A protein surface that mixes greasy side chains with exposed backbone and charge poses an awkward problem: a binder has to cover the hydrophobic parts without leaving the polar groups stranded. The site here, on a bacterial DUF4160 domain-containing protein, was of that kind, with a largely hydrophobic loop running between a few strand residues and a helix rich in basic side chains. The binder was a nanobody, altered in successive candidates that were each compared with the running best. All structures and binding outcomes were computed, not measured.

Target sequence: MPRISMFFGIVVYMYYDDHKPPHFHASYEGLEAMFDFEGNLIKGFMLIRAQKLIKEWCSLHKKELKENWESARESKPLNWVEPLR

Starting nanobody: QVQLVESGGGLVQAGDSLTLSCAASGRISSNYVFGWFRQHPGKEREFVASIRWSDGSTYYADSVKGRFTISRDDVKNMVYLQMNSLKPEDTAVYYCAAQRIVTSPRSTGPDAYWGQGTQVTVSS

Predicted structure:
């Protein structure tokens, strides 16, 4: 599964053959959840600290997330997204 | 501001079914996710299943997928875990958990609310 970013112990990744609606996955401290591109948790369970960081990161990179989603649907390589600083 | 009380644990035989219940009280809103976790002796808690309160969207750990079902009753503020085809490796203390879905990077509060746990023992 391709990683598309990593910051503060959070690993962000996106599946090529995943289902609608558009989303990404994040893992943190053994927990895993799915998020929309606004950084809202849609499935799974994630500590609030990680949710806050993911939401901030999404606010900066929403366009890049949408581009990666489209690339995944077309089986094209995904791009690394700049980590949250 | 959320309190969680689990019930329904017990001793069962391998292959049996069991339903756990979690009674939630306090301020529960559509921006909460509820989950079940379990803790095997000497190990850290592990995720079992979650349900998003607003629309009932569920997510399952691979080890229980197809055997366990999480559900909710948003009138009674109950969360359930239906456990089918139980195996000895399902033996654990099961905890109900609740957590807000963050709406702002500035959100505050505890990482999660936890119940006291209920023991499930599956004998061979």
């Amino acid at each position: 599964m391709p990683r598309i970013s990593m910051f503060f112990g959070i690993v962000v990744y996106m599946y090529y053959d995943d289902h609608k609606p558009p989303h990404f996955h994040a893992s943190y401290e053994g927990l895993e959840a799915m998020f929309d591109f606004e950084g809202n948790l849609i499935k799974g369970f994630m500590l609030i600290r990680a949710q806050k960081l993911i939401k901030e990161w999404c606010s900066l990179h929403k366009k890049e997330l949408k581009e990666n989603w489209e690339s995944a649907r077309e089986s094209k390589p995904l791009n690394w997204v700049e980590p949250l600083r | 501001q959320v309190q969680l009380v689990e019930s329904g644990g017990g001793l069962v035989q391998a292959g049996d079914s069991l339903t756990l219940s979690c009674a939630a009280s306090g301020r529960i809103s559509s921006n909460y996710v509820f989950g079940w976790f379990r803790q095997h002796p000497g190990k850290e808690r592990e995720f079992v299943a979650s349900i998003r309160w607003s629309d009932g969207s569920t997510y399952y750990a691979d080890s229980v997928k197809g055997r366990f079902t999480i559900s909710r009753d948003d009138v009674k503020n109950m969360v359930y875990l239906q456990m089918n085809s139980l195996k000895p490796e399902d033996t654990a203390v099961y905890y109900c958990a609740a957590q807000r879905i963050v709406t702002s990077p500035r959100s505050t509060g505890p990482d999660a609310y936890w119940g006291q746990g209920t023991q499930v023992t599956v004998s061979s």

Numbering is sequential along each chain and follows no antibody scheme. In the starting model, the binder's Val33, Phe37, Phe47, Ala97, Gln99 and Ala112 gathered around the target's Phe45. CDR2 lay along the target's loop from Leu41 to Gly44, and CDR3 reached the helix from Ile48 to Lys55.

The form of the binder with asparagine in place of Tyr59, in CDR2, was predicted to grip the target about as tightly as the start. The tyrosine had rested against the target's Met34, Lys43 and Gly44, whereas the asparagine met Leu47 in a different binding pose. The tie therefore said little about how well asparagine would fill the original spot, and the starting design remained the running best.

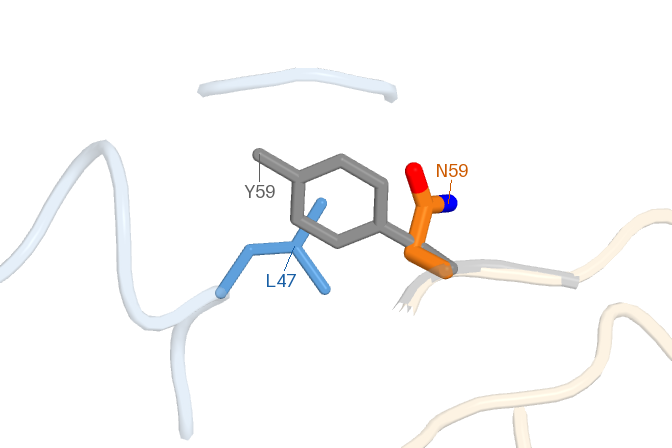
Asparagine in place of Tyr59 near the target's Leu47, with the old binder laid onto the new pose, the old side chain gray, the new one orange and target residues blue. Dashes in these pictures mark polar contacts in a single prediction; the discussion ignores those that don't recur across predictions.

Against the running best, tyrosine in place of Val33 in CDR1, together with phenylalanine in place of Tyr59, was predicted to leave a poorer binder. The model could not place this candidate reliably. A large ring replacing the valine may have crowded the target's Phe45, but position 59 also lost its hydroxyl, and the effects could not be separated. Neither mutation was kept.

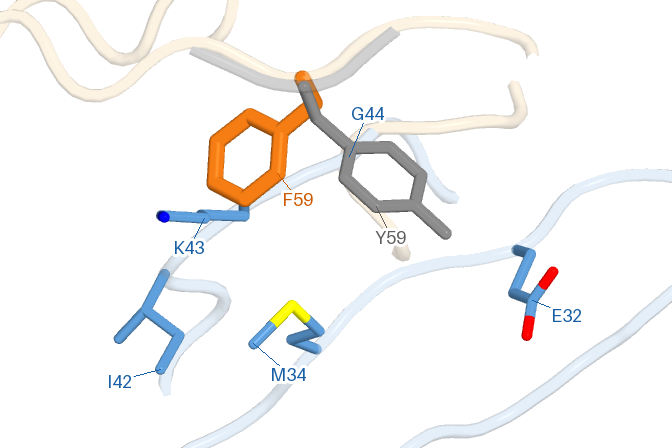
Phenylalanine in place of Tyr59, laid onto the earlier pose beside the target's Glu32, Met34, Ile42, Lys43 and Gly44.

The binder was next altered by tyrosine in place of Gln99, in CDR3, and its predicted grip was thereby loosened. The glutamine had touched the target's Phe45 and Met46 and hydrogen-bonded to the Met46 backbone and to Gln51. No dependable pose emerged with tyrosine, whose rigid ring was perhaps too large for this space, so glutamine stayed.

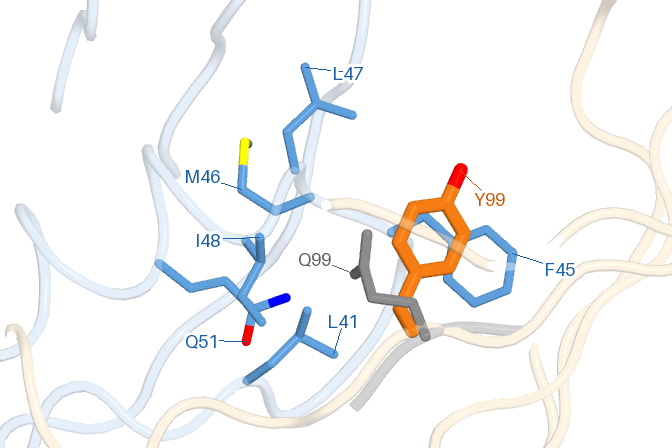
Tyrosine in place of Gln99, with the target's Phe45, Met46, Ile48 and Gln51.

Given isoleucine in place of Gly35, in CDR1, the model expected diminished binding. The glycine had only grazed the target's Phe45, which might have suggested a gap to fill, but the candidate had no well-defined position on the target. The absence of a side chain may have been what made room for the target's ring. Glycine was retained.

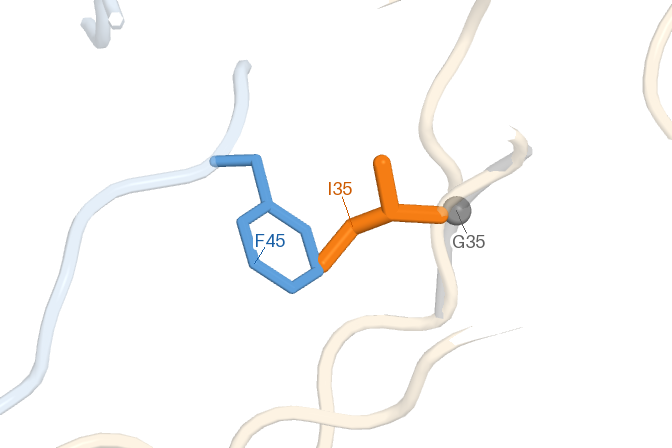
Isoleucine in place of Gly35, laid onto the earlier pose next to the target's Phe45.

For glutamine in place of Ser107 with glutamate in place of Asp111, both in CDR3, the computed call was better. Position 107 kept its backbone hydrogen bond to the target's Lys52. Where the aspartate had touched only the target's Leu47, the glutamate also met Ile48 and hydrogen-bonded to the backbone of Ile48 and Arg49. An extra methylene plausibly brought the carboxylate within reach of the start of the helix, where free backbone amides welcome a negative charge. The binder's Arg100, meanwhile, lost its hold on the target's Ile48 and Gln51. Neither mutation was tested alone, so the credit belonged to the pair, which became the running best.

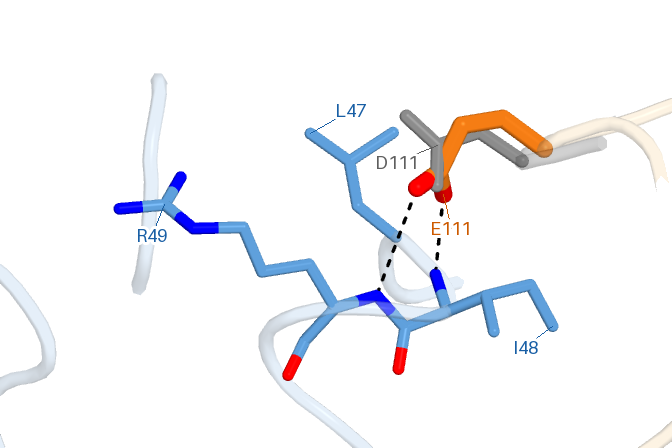
Glutamate in place of Asp111, with the target's Leu47, Ile48 and Arg49.

In terms of predicted binding, tryptophan in place of Glu111 was a long step backward from the running best. The modelled complex became uncertain, and glutamate stayed. An indole offers plenty of surface for the target's Leu47 and Ile48, but it cannot accept backbone hydrogen bonds as a carboxylate does, and its bulk may have added to the trouble.

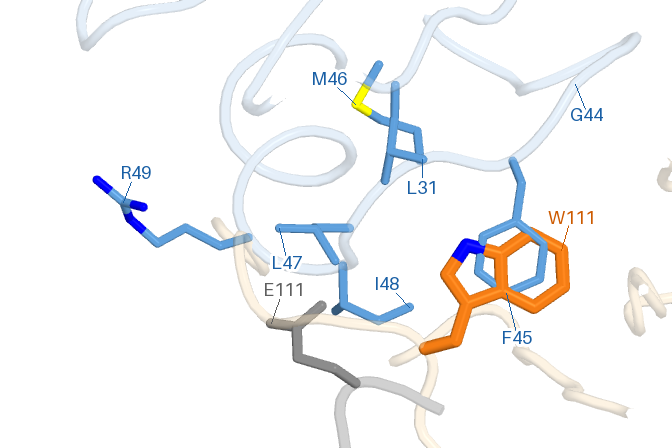
Tryptophan in place of Glu111, laid onto the earlier pose near the target's Phe45, Leu47, Ile48 and Arg49.

The form with arginine in place of Ser57, in CDR2, was expected to grip the target far less tightly. The serine had sat against the target's Lys43, so a long, positively charged replacement could have brought both crowding and repulsion. That remained an inference, since the model found no trustworthy arrangement, and the mutation was dropped.

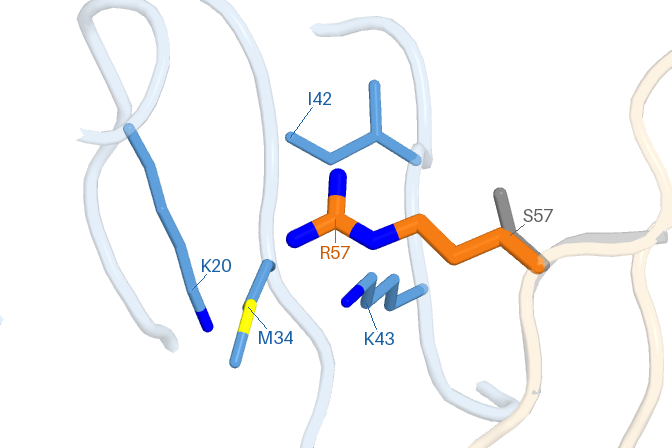
Arginine in place of Ser57, laid onto the earlier pose with the target's Lys20, Met34, Ile42 and Lys43.

Against the running best, proline in place of Ile101 and methionine in place of Glu111, both in CDR3, were predicted to leave a much poorer binder. The isoleucine had only brushed the target's Leu41 and Gln51, but proline restricts the backbone and could have bent the loop. Methionine removed the carboxylate that had bonded to the target's helix. Either might explain why this candidate could not be positioned with any certainty, and both were discarded.

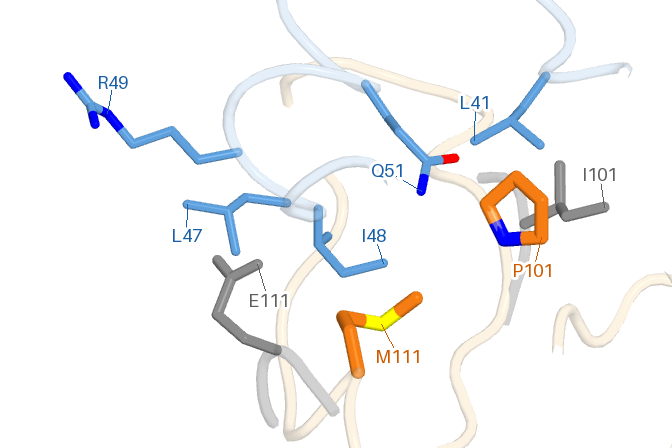
Proline in place of Ile101 and methionine in place of Glu111, laid onto the earlier pose with the target's Leu41, Leu47, Ile48, Arg49 and Gln51.

The binder was then altered by valine in place of Pro110, in CDR3, and its modelled grip was greatly loosened. The proline had made only glancing contact with the target's Ile48, hardly enough to explain the loss of a reliable pose. Its ring may instead have held the loop in a shape that presented the neighboring Glu111 to the target. Proline stayed.

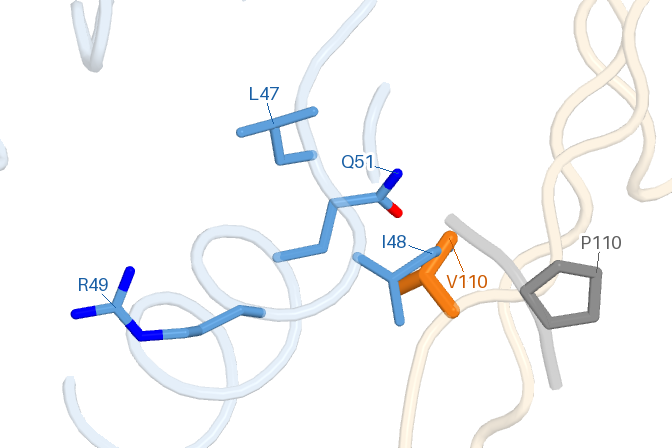
Valine in place of Pro110, laid onto the earlier pose near the target's Leu47, Ile48, Arg49 and Gln51.

Given threonine in place of Gln99, the model expected greatly improved binding. The glutamine had by now been touching the target's Phe45 and Ile48 and hydrogen-bonding to the Met46 backbone and Gln51; threonine kept only the Phe45 contact. Nearby, the binder's Arg100 regained its backbone hydrogen bond to Gln51, Glu111 came against Arg49, and Arg52 bonded to the Ile42 backbone. Contacts were also lost, between the binder's Val33, Ser57 and Tyr59 and the target's Phe45, Lys43 and Glu32, respectively. Taken with the tyrosine result, this suggested that a compact side chain at 99 let the surrounding loops settle more favorably. The candidate became the running best.

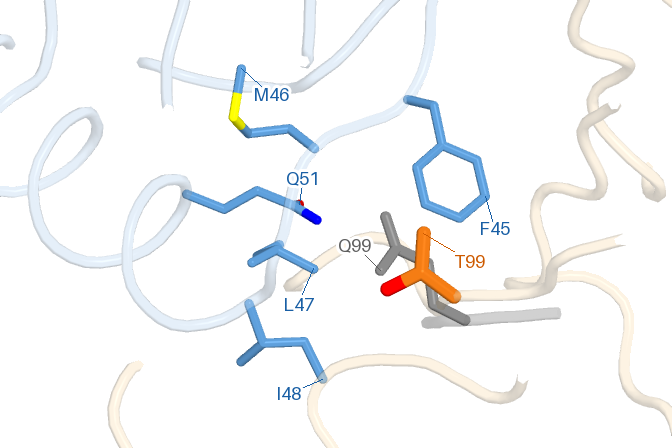
Threonine in place of Gln99, with the target's Phe45, Met46, Ile48 and Gln51.

For phenylalanine in place of Gly35, the computed call was far worse. The glycine still lay just at the edge of the target's Phe45, and although aromatic rings often pair well, they need room to do so. As with isoleucine, no convincing complex formed in the model, and glycine was kept.

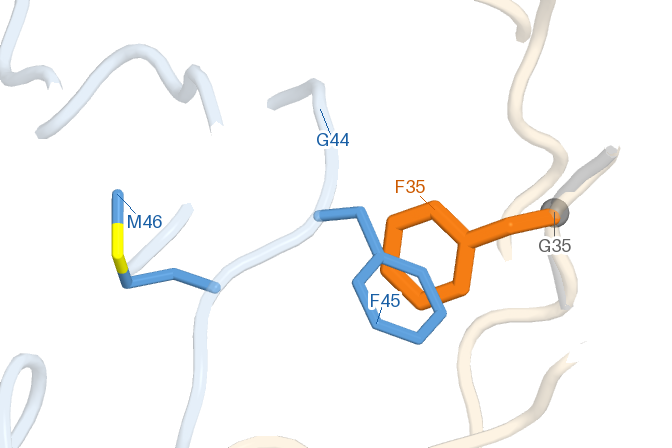
Phenylalanine in place of Gly35, laid onto the earlier pose beside the target's Gly44, Phe45 and Met46.

In terms of predicted binding, asparagine in place of Arg52, in CDR2, was an improvement over the running best. Both residues hydrogen-bonded to the backbone of the target's Ile42, and the binder's Tyr59 now gained contact with the target's Glu32. A short, neutral amide may have made the bond more cheaply, with less flexibility to give up and no positive charge near the target's Lys43. This mutation was carried forward.

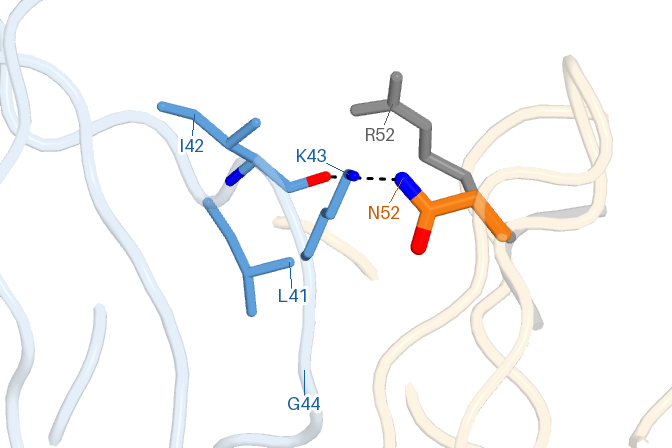
Asparagine in place of Arg52, along the target's Leu41, Ile42, Lys43 and Gly44.

The form with glutamate in place of Ser50, in CDR2, was predicted to grip much less tightly. Glutamate preserved the serine's contact and backbone hydrogen bond with the target's Gly44, but its neighbors suffered: the binder's Phe47 left the target's Phe45, Asn52 lost its bond to Ile42, and Tyr59 parted from Glu32. The longer, charged side chain probably wedged the surfaces apart, so serine stayed.

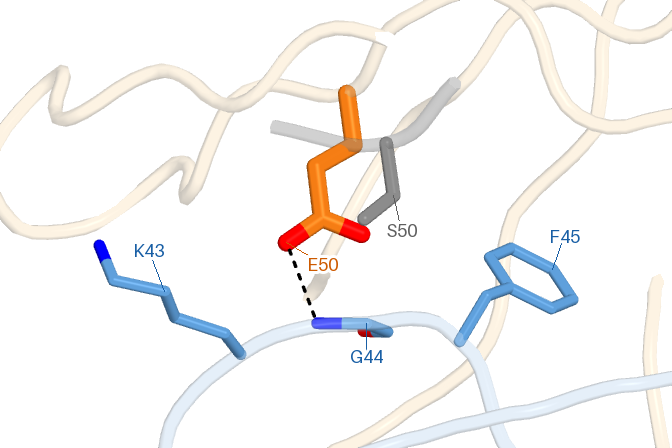
Glutamate in place of Ser50, with the target's Lys43, Gly44 and Phe45.

Against the running best, tryptophan in place of Tyr59 was predicted to leave binding essentially unchanged. The indole covered the same target residues, Glu32, Met34, Lys43 and Gly44, and added Ala33, but it gave up the tyrosine's hydrogen bond to His25. Extra surface may have roughly offset the lost bond, and tyrosine was retained.

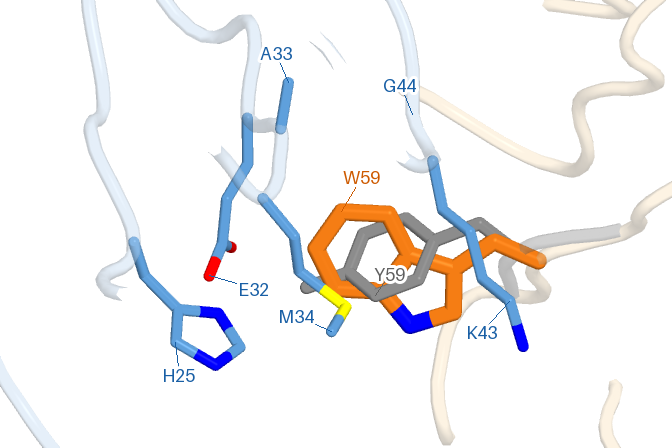
Tryptophan in place of Tyr59, with the target's His25, Glu32, Ala33, Met34, Lys43 and Gly44.

The binder was next altered by threonine in place of Ala97, at the base of CDR3, and its predicted grip was loosened. Both residues touched the target's Phe45, so the contacts alone did not explain the decline. A branched, hydroxyl-bearing side chain may have suited that hydrophobic spot less well than a methyl group. Alanine stayed.

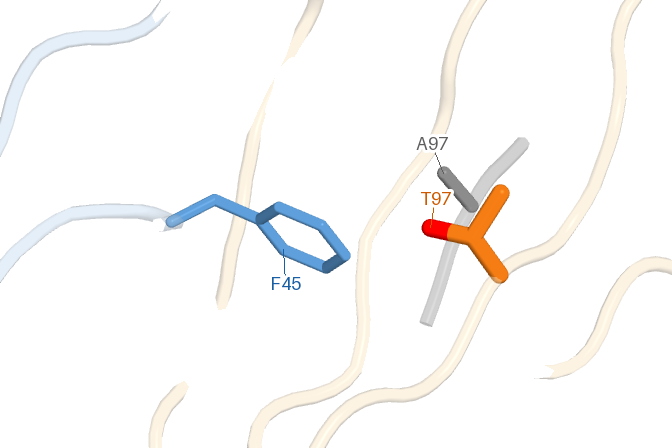
Threonine in place of Ala97, against the target's Phe45.

Given glutamine in place of Thr58, in CDR2, the model expected more or less unaltered binding. Either side chain only skimmed the target's Lys43, consistent with a position at the margin of the interface. The running best kept its threonine.

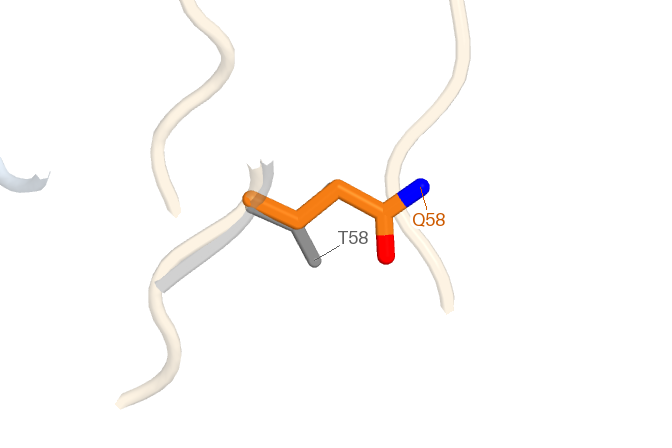
Glutamine in place of Thr58, with no target residue close enough to be drawn.

For leucine in place of Gly35, the computed call was far worse. Once more, the glycine's faint contact with the target's Phe45 gave way to a complex the model could not resolve. Isoleucine, phenylalanine and leucine differ in shape but are all bulky, which pointed to lack of space as the likely cause. Glycine remained.

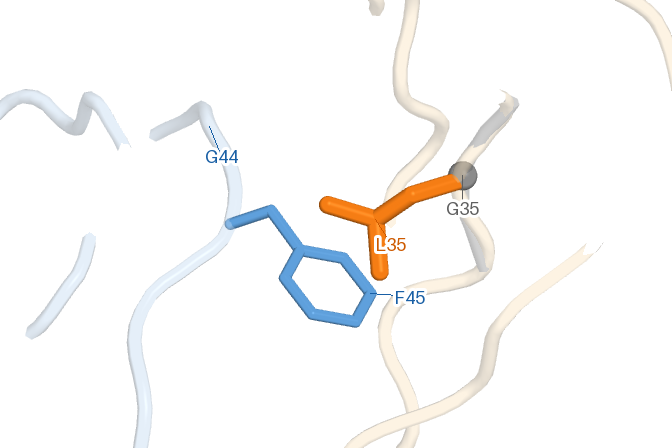
Leucine in place of Gly35, laid onto the earlier pose beside the target's Gly44 and Phe45.

In terms of predicted binding, arginine in place of Tyr59 was a step backward from the running best. It formed a salt bridge with the target's Glu32, bonded to that residue's backbone and stayed against Lys43 and Gly44, but lost the tyrosine's contacts with His25 and Met34. The binder's Val33 regained the target's Phe45, while Ser50 lost its hydrogen bond to Gly44 and Val102 lost touch with Lys55. The salt bridge apparently did not repay these losses, and tyrosine stayed.

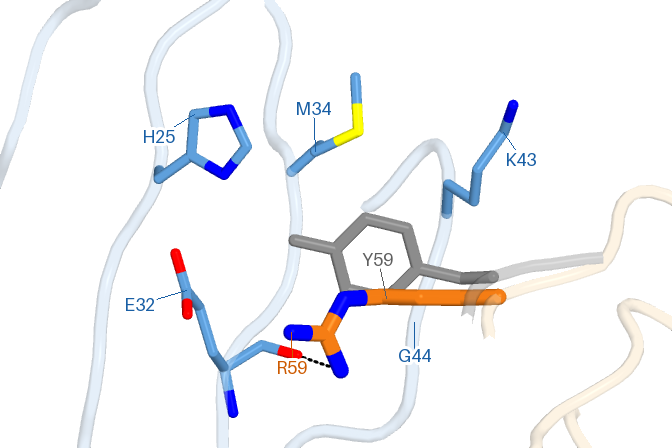
Arginine in place of Tyr59, with the target's His25, Glu32, Met34, Lys43 and Gly44.

The best design overall thus carried asparagine in place of Arg52, threonine in place of Gln99, glutamine in place of Ser107 and glutamate in place of Asp111. It was predicted to bind far better than the start, with a confidently modelled interface.

Final nanobody: QVQLVESGGGLVQAGDSLTLSCAASGRISSNYVFGWFRQHPGKEREFVASINWSDGSTYYADSVKGRFTISRDDVKNMVYLQMNSLKPEDTAVYYCAATRIVTSPRQTGPEAYWGQGTQVTVSS

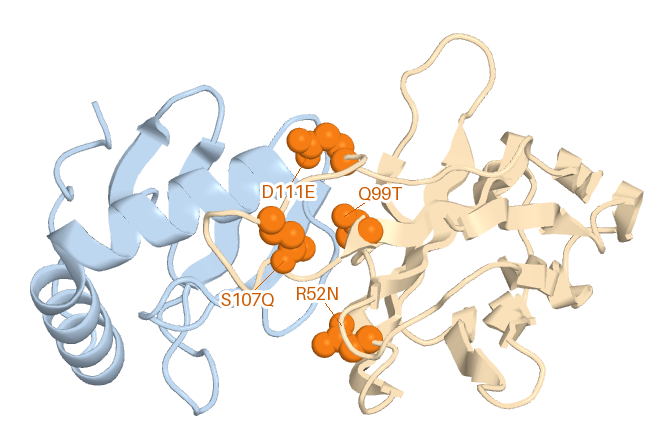
The whole final complex, with the target pale blue, the binder pale orange and side chains that differ from the start shown as orange spheres.

What the predictions favored was, first, a close-fitting cradle for the target's Phe45, built from the binder's Phe37, Phe47, Ala97, Thr99 and Ala112, with Gly35 leaving room. Along the target's loop they favored short polar side chains that bond to backbone: Ser50 to Gly44 and Asn52 to Ile42. In this pose, an aromatic at binder position 59, tyrosine or tryptophan, suited the patch around the target's Glu32, Met34 and Lys43. At the target's helix, they favored the binder's Glu111 bonded to the Ile48 and Arg49 backbone, with Pro110 preserved beside it, Val102 lying along the helix, and CDR3 backbone bonds to Gln51 and Lys52. The things to avoid were added bulk at binder positions 35, 97 and 99, a long charged side chain at 50, arginine at 57 or 59, and a hydrophobic replacement for the carboxylate at 111.